Researcher: The target is a Streptomycetaceae protein containing a TetR/AcrR family transcriptional regulator C-terminal domain: MVDAAYAQAQLPTPAPPHWRSCLDLSARAQWRLYQEHPWLAATMNLTRPLLAPNGMRHIEWALAALEGLGLDAGARMHAAVSLFGFVRGCAVDLAAEQEAGHASGVTSDQWMQVQEARMAALLSDGTFPAFTTARTDPGLDLSAESLFTFGLDRHLDGLAALIAAAGDQSNFGETSSAVVNLQRDW

The starting design is a 92-residue minibinder: SSAAELAAAKPEAERAAYFIIDFILENPNDDSPELKEIREMLYKLLNDIYDNNIDLEDLRRRMKKAKKKFIRYLRKNGIDIDEEEFDFLLRR

Where do they meet?

Modeller: The target offers a proline-rich loop, Q10 through H18, and a helical surface that includes R20, S21, D24, L25, R28 and R32. Binder helix 1 lies mainly against that surface, and helix 2 mainly along the loop. All structures and binding effects here are computed predictions, with no laboratory measurement behind them.

Researcher: Call the best design so far the baseline. What is expected of Y18->L with R39->M?

Modeller: Binding is likely far weaker than the baseline's. Binder Y18 hydrogen-bonds to target S21 and rests against D24, L25 and R28, while binder R39 touches target P14. The variant has no reliable pose, so its contacts cannot show which mutation is responsible.

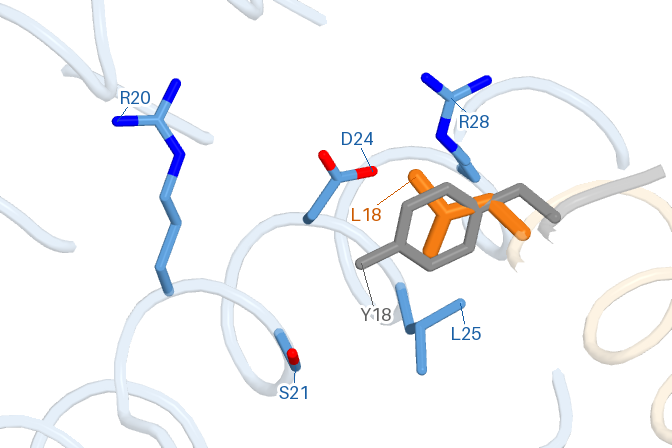
Y18->L is shown with the old side chain gray, the new one orange, and target R20, S21, D24, L25 and R28 blue. The close-ups each come from a single predicted structure, whose polar contacts are dashed; the text goes by what most predictions agree on, which may be fewer bonds.

Researcher: How would you describe the impact of Y18->L alone?

Modeller: Negative, most likely. Leucine still meets target D24 and L25 but loses R28 and the hydrogen bond to S21, presumably because it is shorter and has no hydroxyl. Binder E14 also comes near the like-charged target D24. The milder drop suggests R39->M adds harm in the pair.

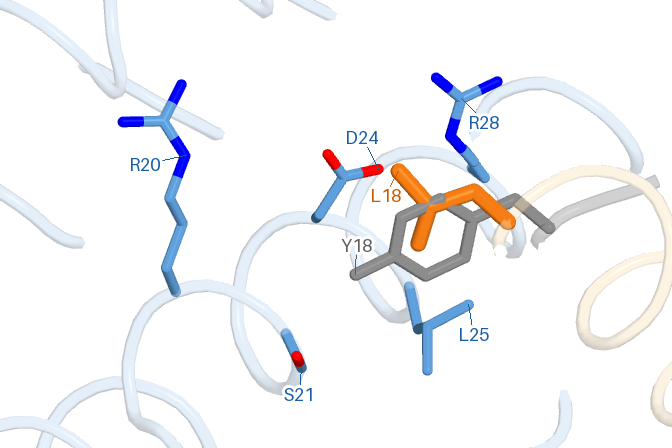
Y18->L is shown among target R20, S21, D24, L25 and R28.

Researcher: I only have budget for variants that improve binding. Does I21->M with D22->W qualify?

Modeller: It doesn't; predicted binding goes down. Methionine touches target L25 as isoleucine does. Tryptophan spreads over target L25, R28, A29 and R32 but gives up aspartate's salt bridge to R32. Elsewhere, binder Y18 loses its hydrogen bond to target S21, while binder D51 gains one to target H18. The added surface may not repay the lost polar pairings, though neither mutation is isolated.

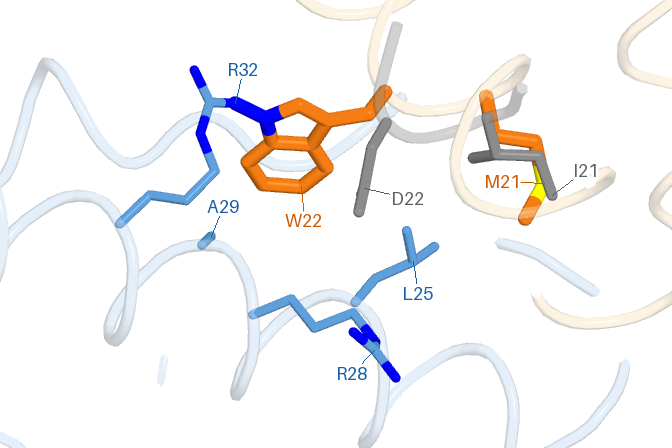
D22->W and I21->M appear beside target L25, R28, A29 and R32.

Researcher: Is binding gained or reduced with D22->Q and Y50->S?

Modeller: Sharply reduced, in the prediction. Neutral glutamine cannot keep the salt bridge to target R32, and serine lacks the ring that binder Y50 lays against target H18 and R20. Either loss could matter, and the variant's placement is uncertain.

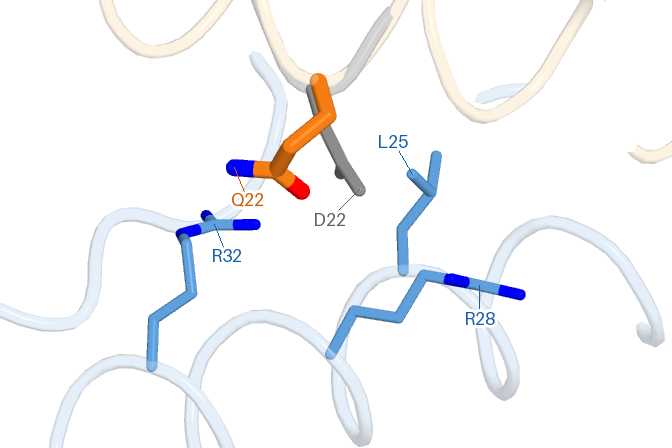
D22->Q is laid onto the baseline pose near target L25, R28 and R32.

Researcher: What is the expected outcome of E40->K with Y50->L?

Modeller: Likely much impaired relative to the baseline, with no dependable pose. Binder E40 only grazes target P14, whereas binder Y50 sits against target H18 and R20. Losing the ring is my suspicion, but the charge reversal could contribute.

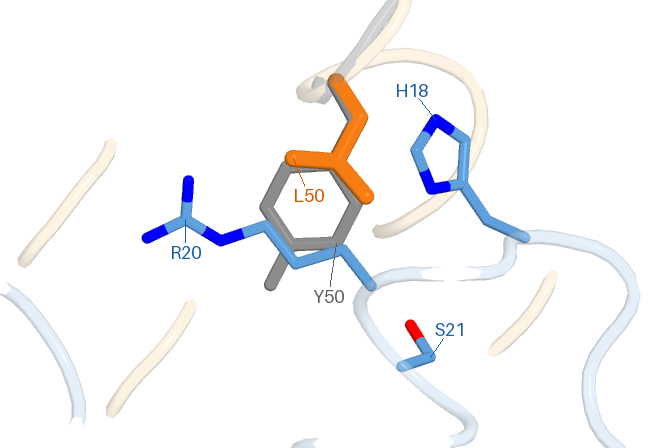
Y50->L is overlaid on the baseline pose beside target H18, R20 and S21.

Researcher: How do L25->V and L46->P affect binding?

Modeller: Very negatively, most likely. Binder L25 contacts target P12, and binder L46 just brushes target S21. Valine has less reach, and proline could disrupt helix 2 because it cannot donate a backbone hydrogen bond. Without a trustworthy pose, both explanations remain inferences.

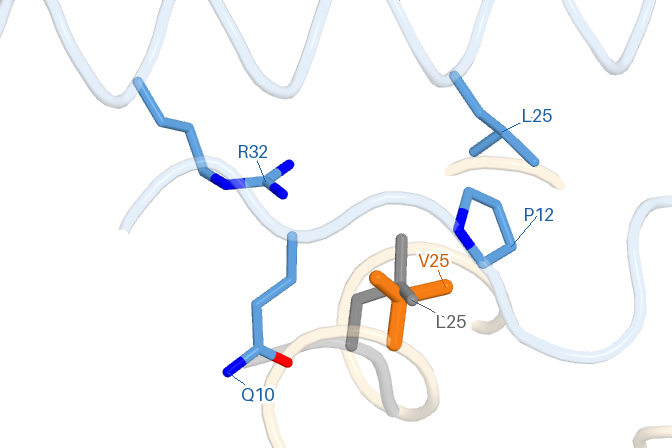
L25->V is placed on the baseline pose with target Q10, P12, L25 and R32.

Researcher: Does E26->K qualify as an improvement?

Modeller: It doesn't; predicted binding is flat. Glutamate's salt bridge to target R32 disappears, and lysine only skims target Q10 and R32. Among other shifts, binder L25 picks up target L11 and binder N47 leaves target P17. That bridge seems dispensable, perhaps because water competes well for exposed charges. The baseline keeps E26.

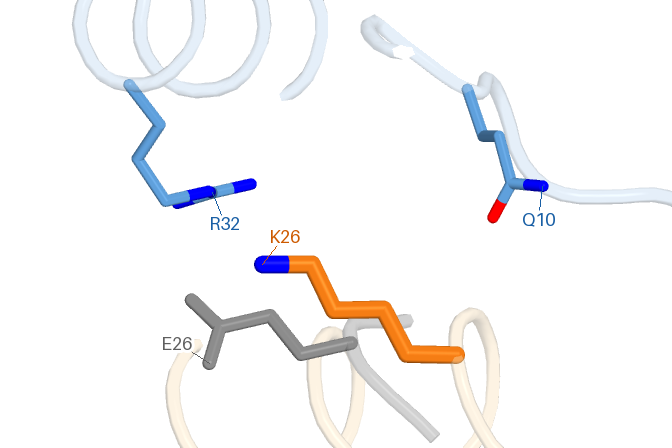
E26->K is shown near target Q10 and R32.

Researcher: Is binding gained or reduced with Y18->F and E40->L?

Modeller: Greatly reduced, by prediction. Phenylalanine keeps the ring but lacks the hydroxyl that bonds to target S21, while leucine removes a charge at the fringe of target P14. No clear pose emerges, and the paired change prevents blaming the hydroxyl alone.

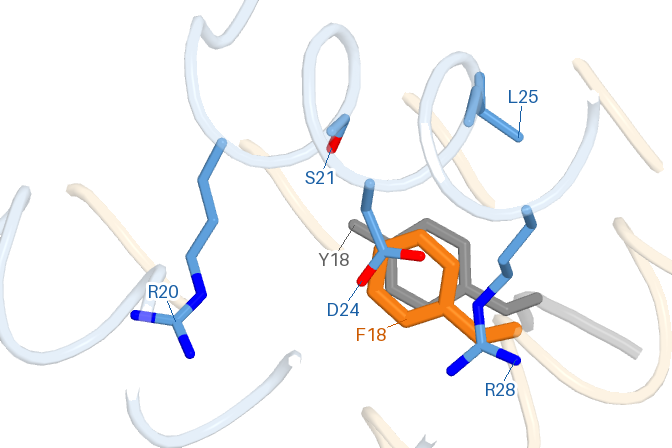
Y18->F appears with target R20, S21, D24, L25 and R28.

Researcher: What should I expect from Y18->R with D51->L?

Modeller: Binding is likely severely impaired. Arginine replaces the tyrosine lying against target L25 and R28, where it might be repelled by R28 despite the nearby D24. Binder D51 makes only glancing contact with target H18. The new contacts are too uncertain to separate the effects.

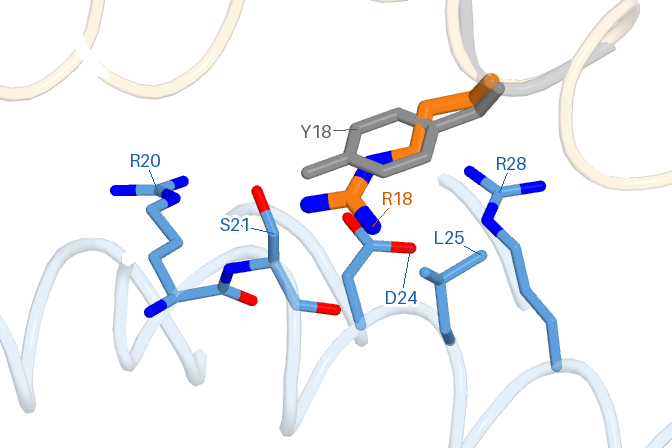
Y18->R is laid onto the baseline pose among target R20, S21, D24, L25 and R28.

Researcher: How would you describe the impact of Y50->H with D51->H?

Modeller: Strongly negative, most likely. Both positions face target H18, with binder Y50 providing most of the contact and also reaching target R20. Histidine's smaller, more polar ring may cover this patch poorly, though there is no settled pose to confirm that.

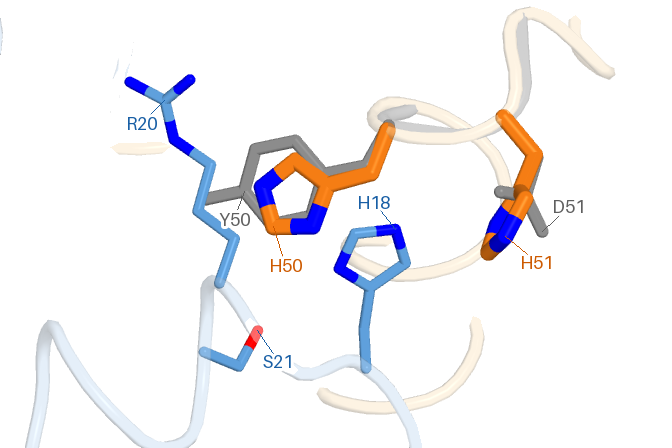
Y50->H and D51->H are overlaid on the baseline pose beside target H18, R20 and S21.

Researcher: Would Y50->W earn a place in my budget?

Modeller: It wouldn't; computed binding falls steeply, and the variant cannot be placed reliably. This single mutation shows how sensitive the position is. Aromatic character alone seems insufficient against target H18 and R20, which may favor tyrosine's particular shape or its hydroxyl.

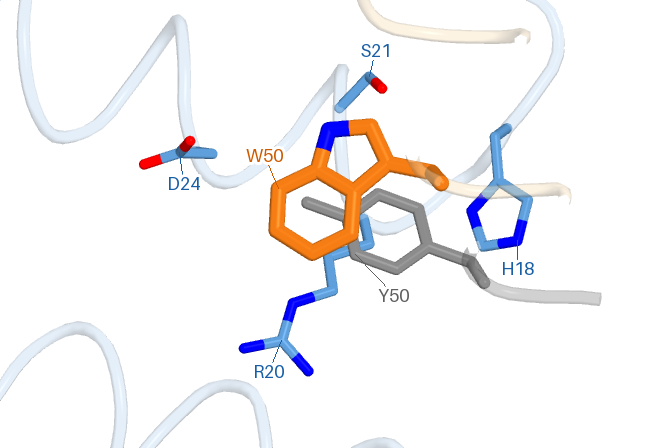
Y50->W is shown with target H18, R20, S21 and D24.

Researcher: Is binding gained or reduced with N47->S?

Modeller: Gained, according to the prediction. Asparagine on helix 2 rests against target P17, whereas serine only brushes P17 and H18. Binder D22 adds packing against target R32, although binder E14 approaches the like-charged target D24 and D153. A smaller residue may let the binder settle better, but the contacts give no clear explanation. The baseline now carries S47.

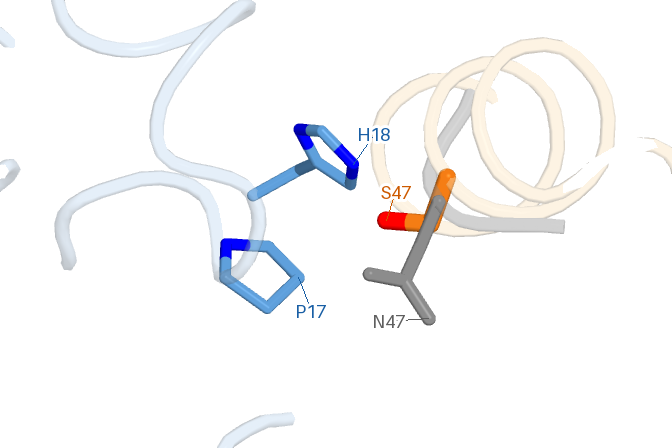
N47->S appears beside target P17 and H18.

Researcher: What is expected of L25->E with Y43->I against that baseline?

Modeller: Binding is likely far weaker, with no credible pose. Binder Y43 hydrogen-bonds to the backbone of target P14 and lies along A15, P16 and P17. Aromatic rings suit proline surfaces, and isoleucine offers neither ring nor hydroxyl. Glutamate also puts charge where binder L25 meets the nonpolar target P12. Both could hurt.

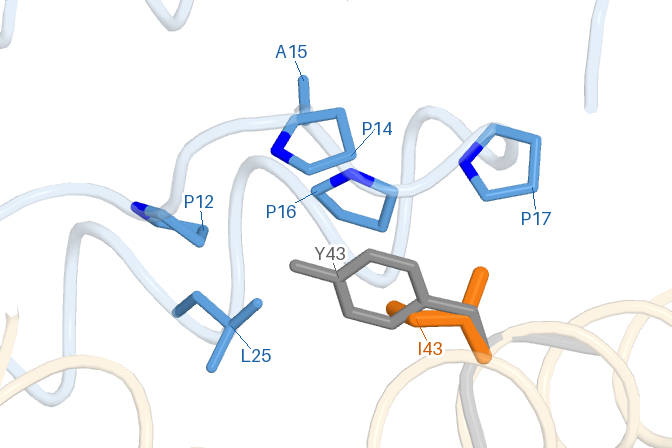
Y43->I is placed on the baseline pose near target P12, P14, A15, P16 and P17.

Researcher: What impact does Y50->Q have?

Modeller: A heavily negative one, most likely. Glutamine can form hydrogen bonds but cannot present tyrosine's broad face to target H18 and R20. Its placement is unresolved, but taken with tryptophan, it suggests a need for a closely fitting ring.

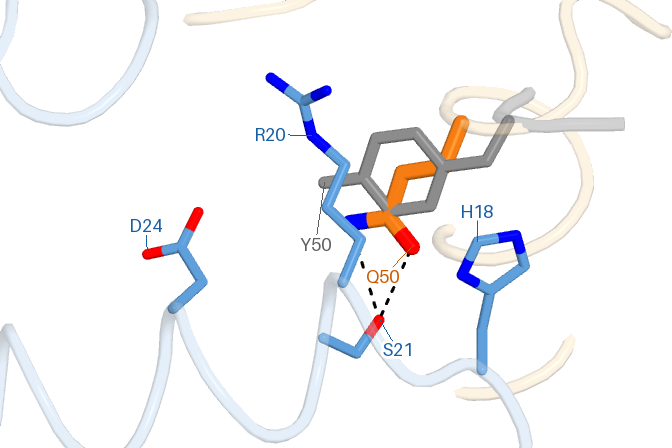
Y50->Q is shown among target H18, R20, S21 and D24.

Researcher: Does Y43->D qualify as an improvement?

Modeller: It doesn't; modelled binding goes down. Aspartate retains target P16 and P17 but loses A15 and the hydrogen bond to the P14 backbone. Binder R39 now bonds to that backbone, and binder P28 meets target Q10, which may cushion the loss of the ring.

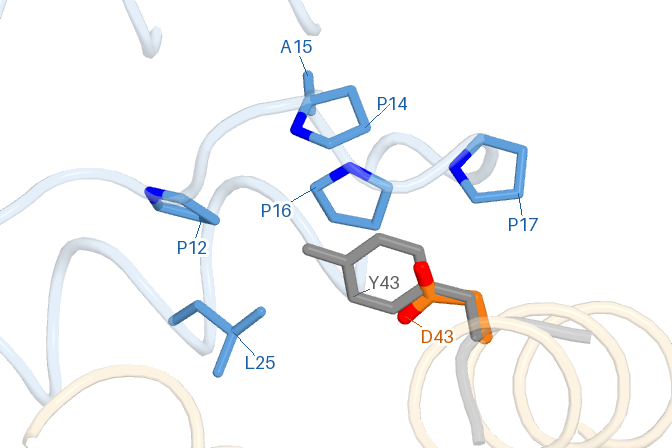
Y43->D appears along target P12, P14, A15, P16 and P17.

Researcher: Is binding gained or reduced with L25->K and Y43->W?

Modeller: Reduced by a wide margin, in the prediction. Lysine brings charge to leucine's contact with target P12, and the bulkier tryptophan lacks tyrosine's hydroxyl for the target P14 backbone. The pose is uncertain. Both variants with a charge at binder position 25 fare badly, but both also replace Y43.

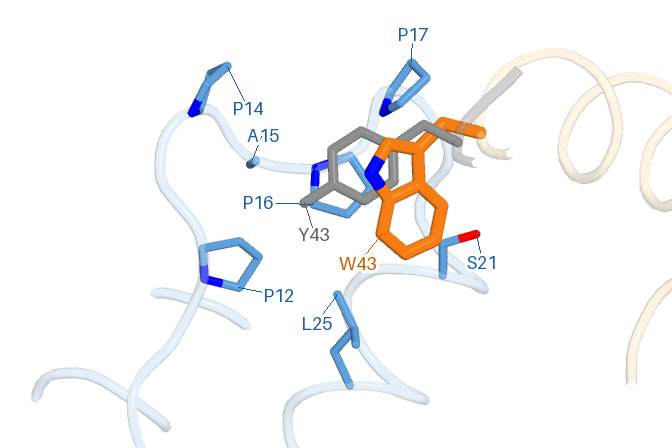
Y43->W is shown with target P12, P14, A15, P16, P17, S21 and L25.

Researcher: What is the expected outcome of P11->K with I21->L?

Modeller: Likely improved relative to the baseline, so both are kept. Binder P11 has no consistent target contact, and lysine lands near target R20 and R154, whose like charges do not explain a gain. Leucine keeps isoleucine's contact with target L25. Binder L25 adds target Q10 and binder Y43 adds packing on target P14, while binder D51 loses a hydrogen bond to target H18. Both new residues favor helices more than the old ones, so helix 1 may be steadier, but neither earns separate credit.

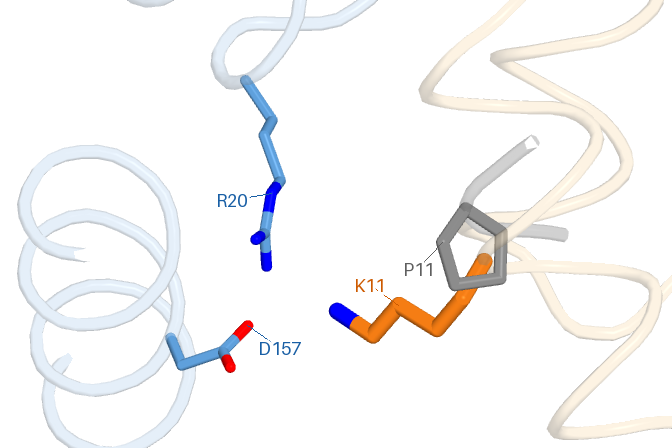
P11->K is shown near target R20 and D157.

Researcher: Which design is best overall?

Modeller: The one carrying P11->K, I21->L and N47->S, which has a confidently modelled interface and is predicted to bind far better than the start: SSAAELAAAKKEAERAAYFILDFILENPNDDSPELKEIREMLYKLLSDIYDNNIDLEDLRRRMKKAKKKFIRYLRKNGIDIDEEEFDFLLRR

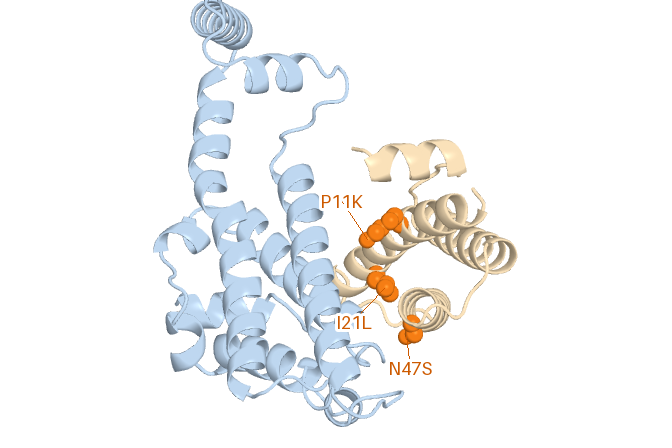
The final complex shows the target in pale blue and the binder in pale orange, with side chains that differ from the start as orange spheres.

Researcher: What does this target want from a binder?

Modeller: The predictions favor three binder tyrosines. Y18 bonds to target S21 and covers D24, L25 and R28. Y43 follows the target's proline-rich loop and bonds to its P14 backbone. Y50 lies against target H18 and R20, and suffers most among the single replacements.

Around them, the favored binder has leucine at 21 against target L25, leucine at 25 against target Q10 through P12, aspartate at 22 paired with target R32, and arginine at 39 against target P14, though the evidence for these comes from paired mutations. A small serine is preferred at binder position 47, K11 is favored together with L21, and position 26 tolerates a charge reversal.

The predictions argue against replacing the tyrosines, even with a larger ring at 50. More tentatively, they discourage charge at binder position 25, loss of the acid at 22, and proline within helix 2.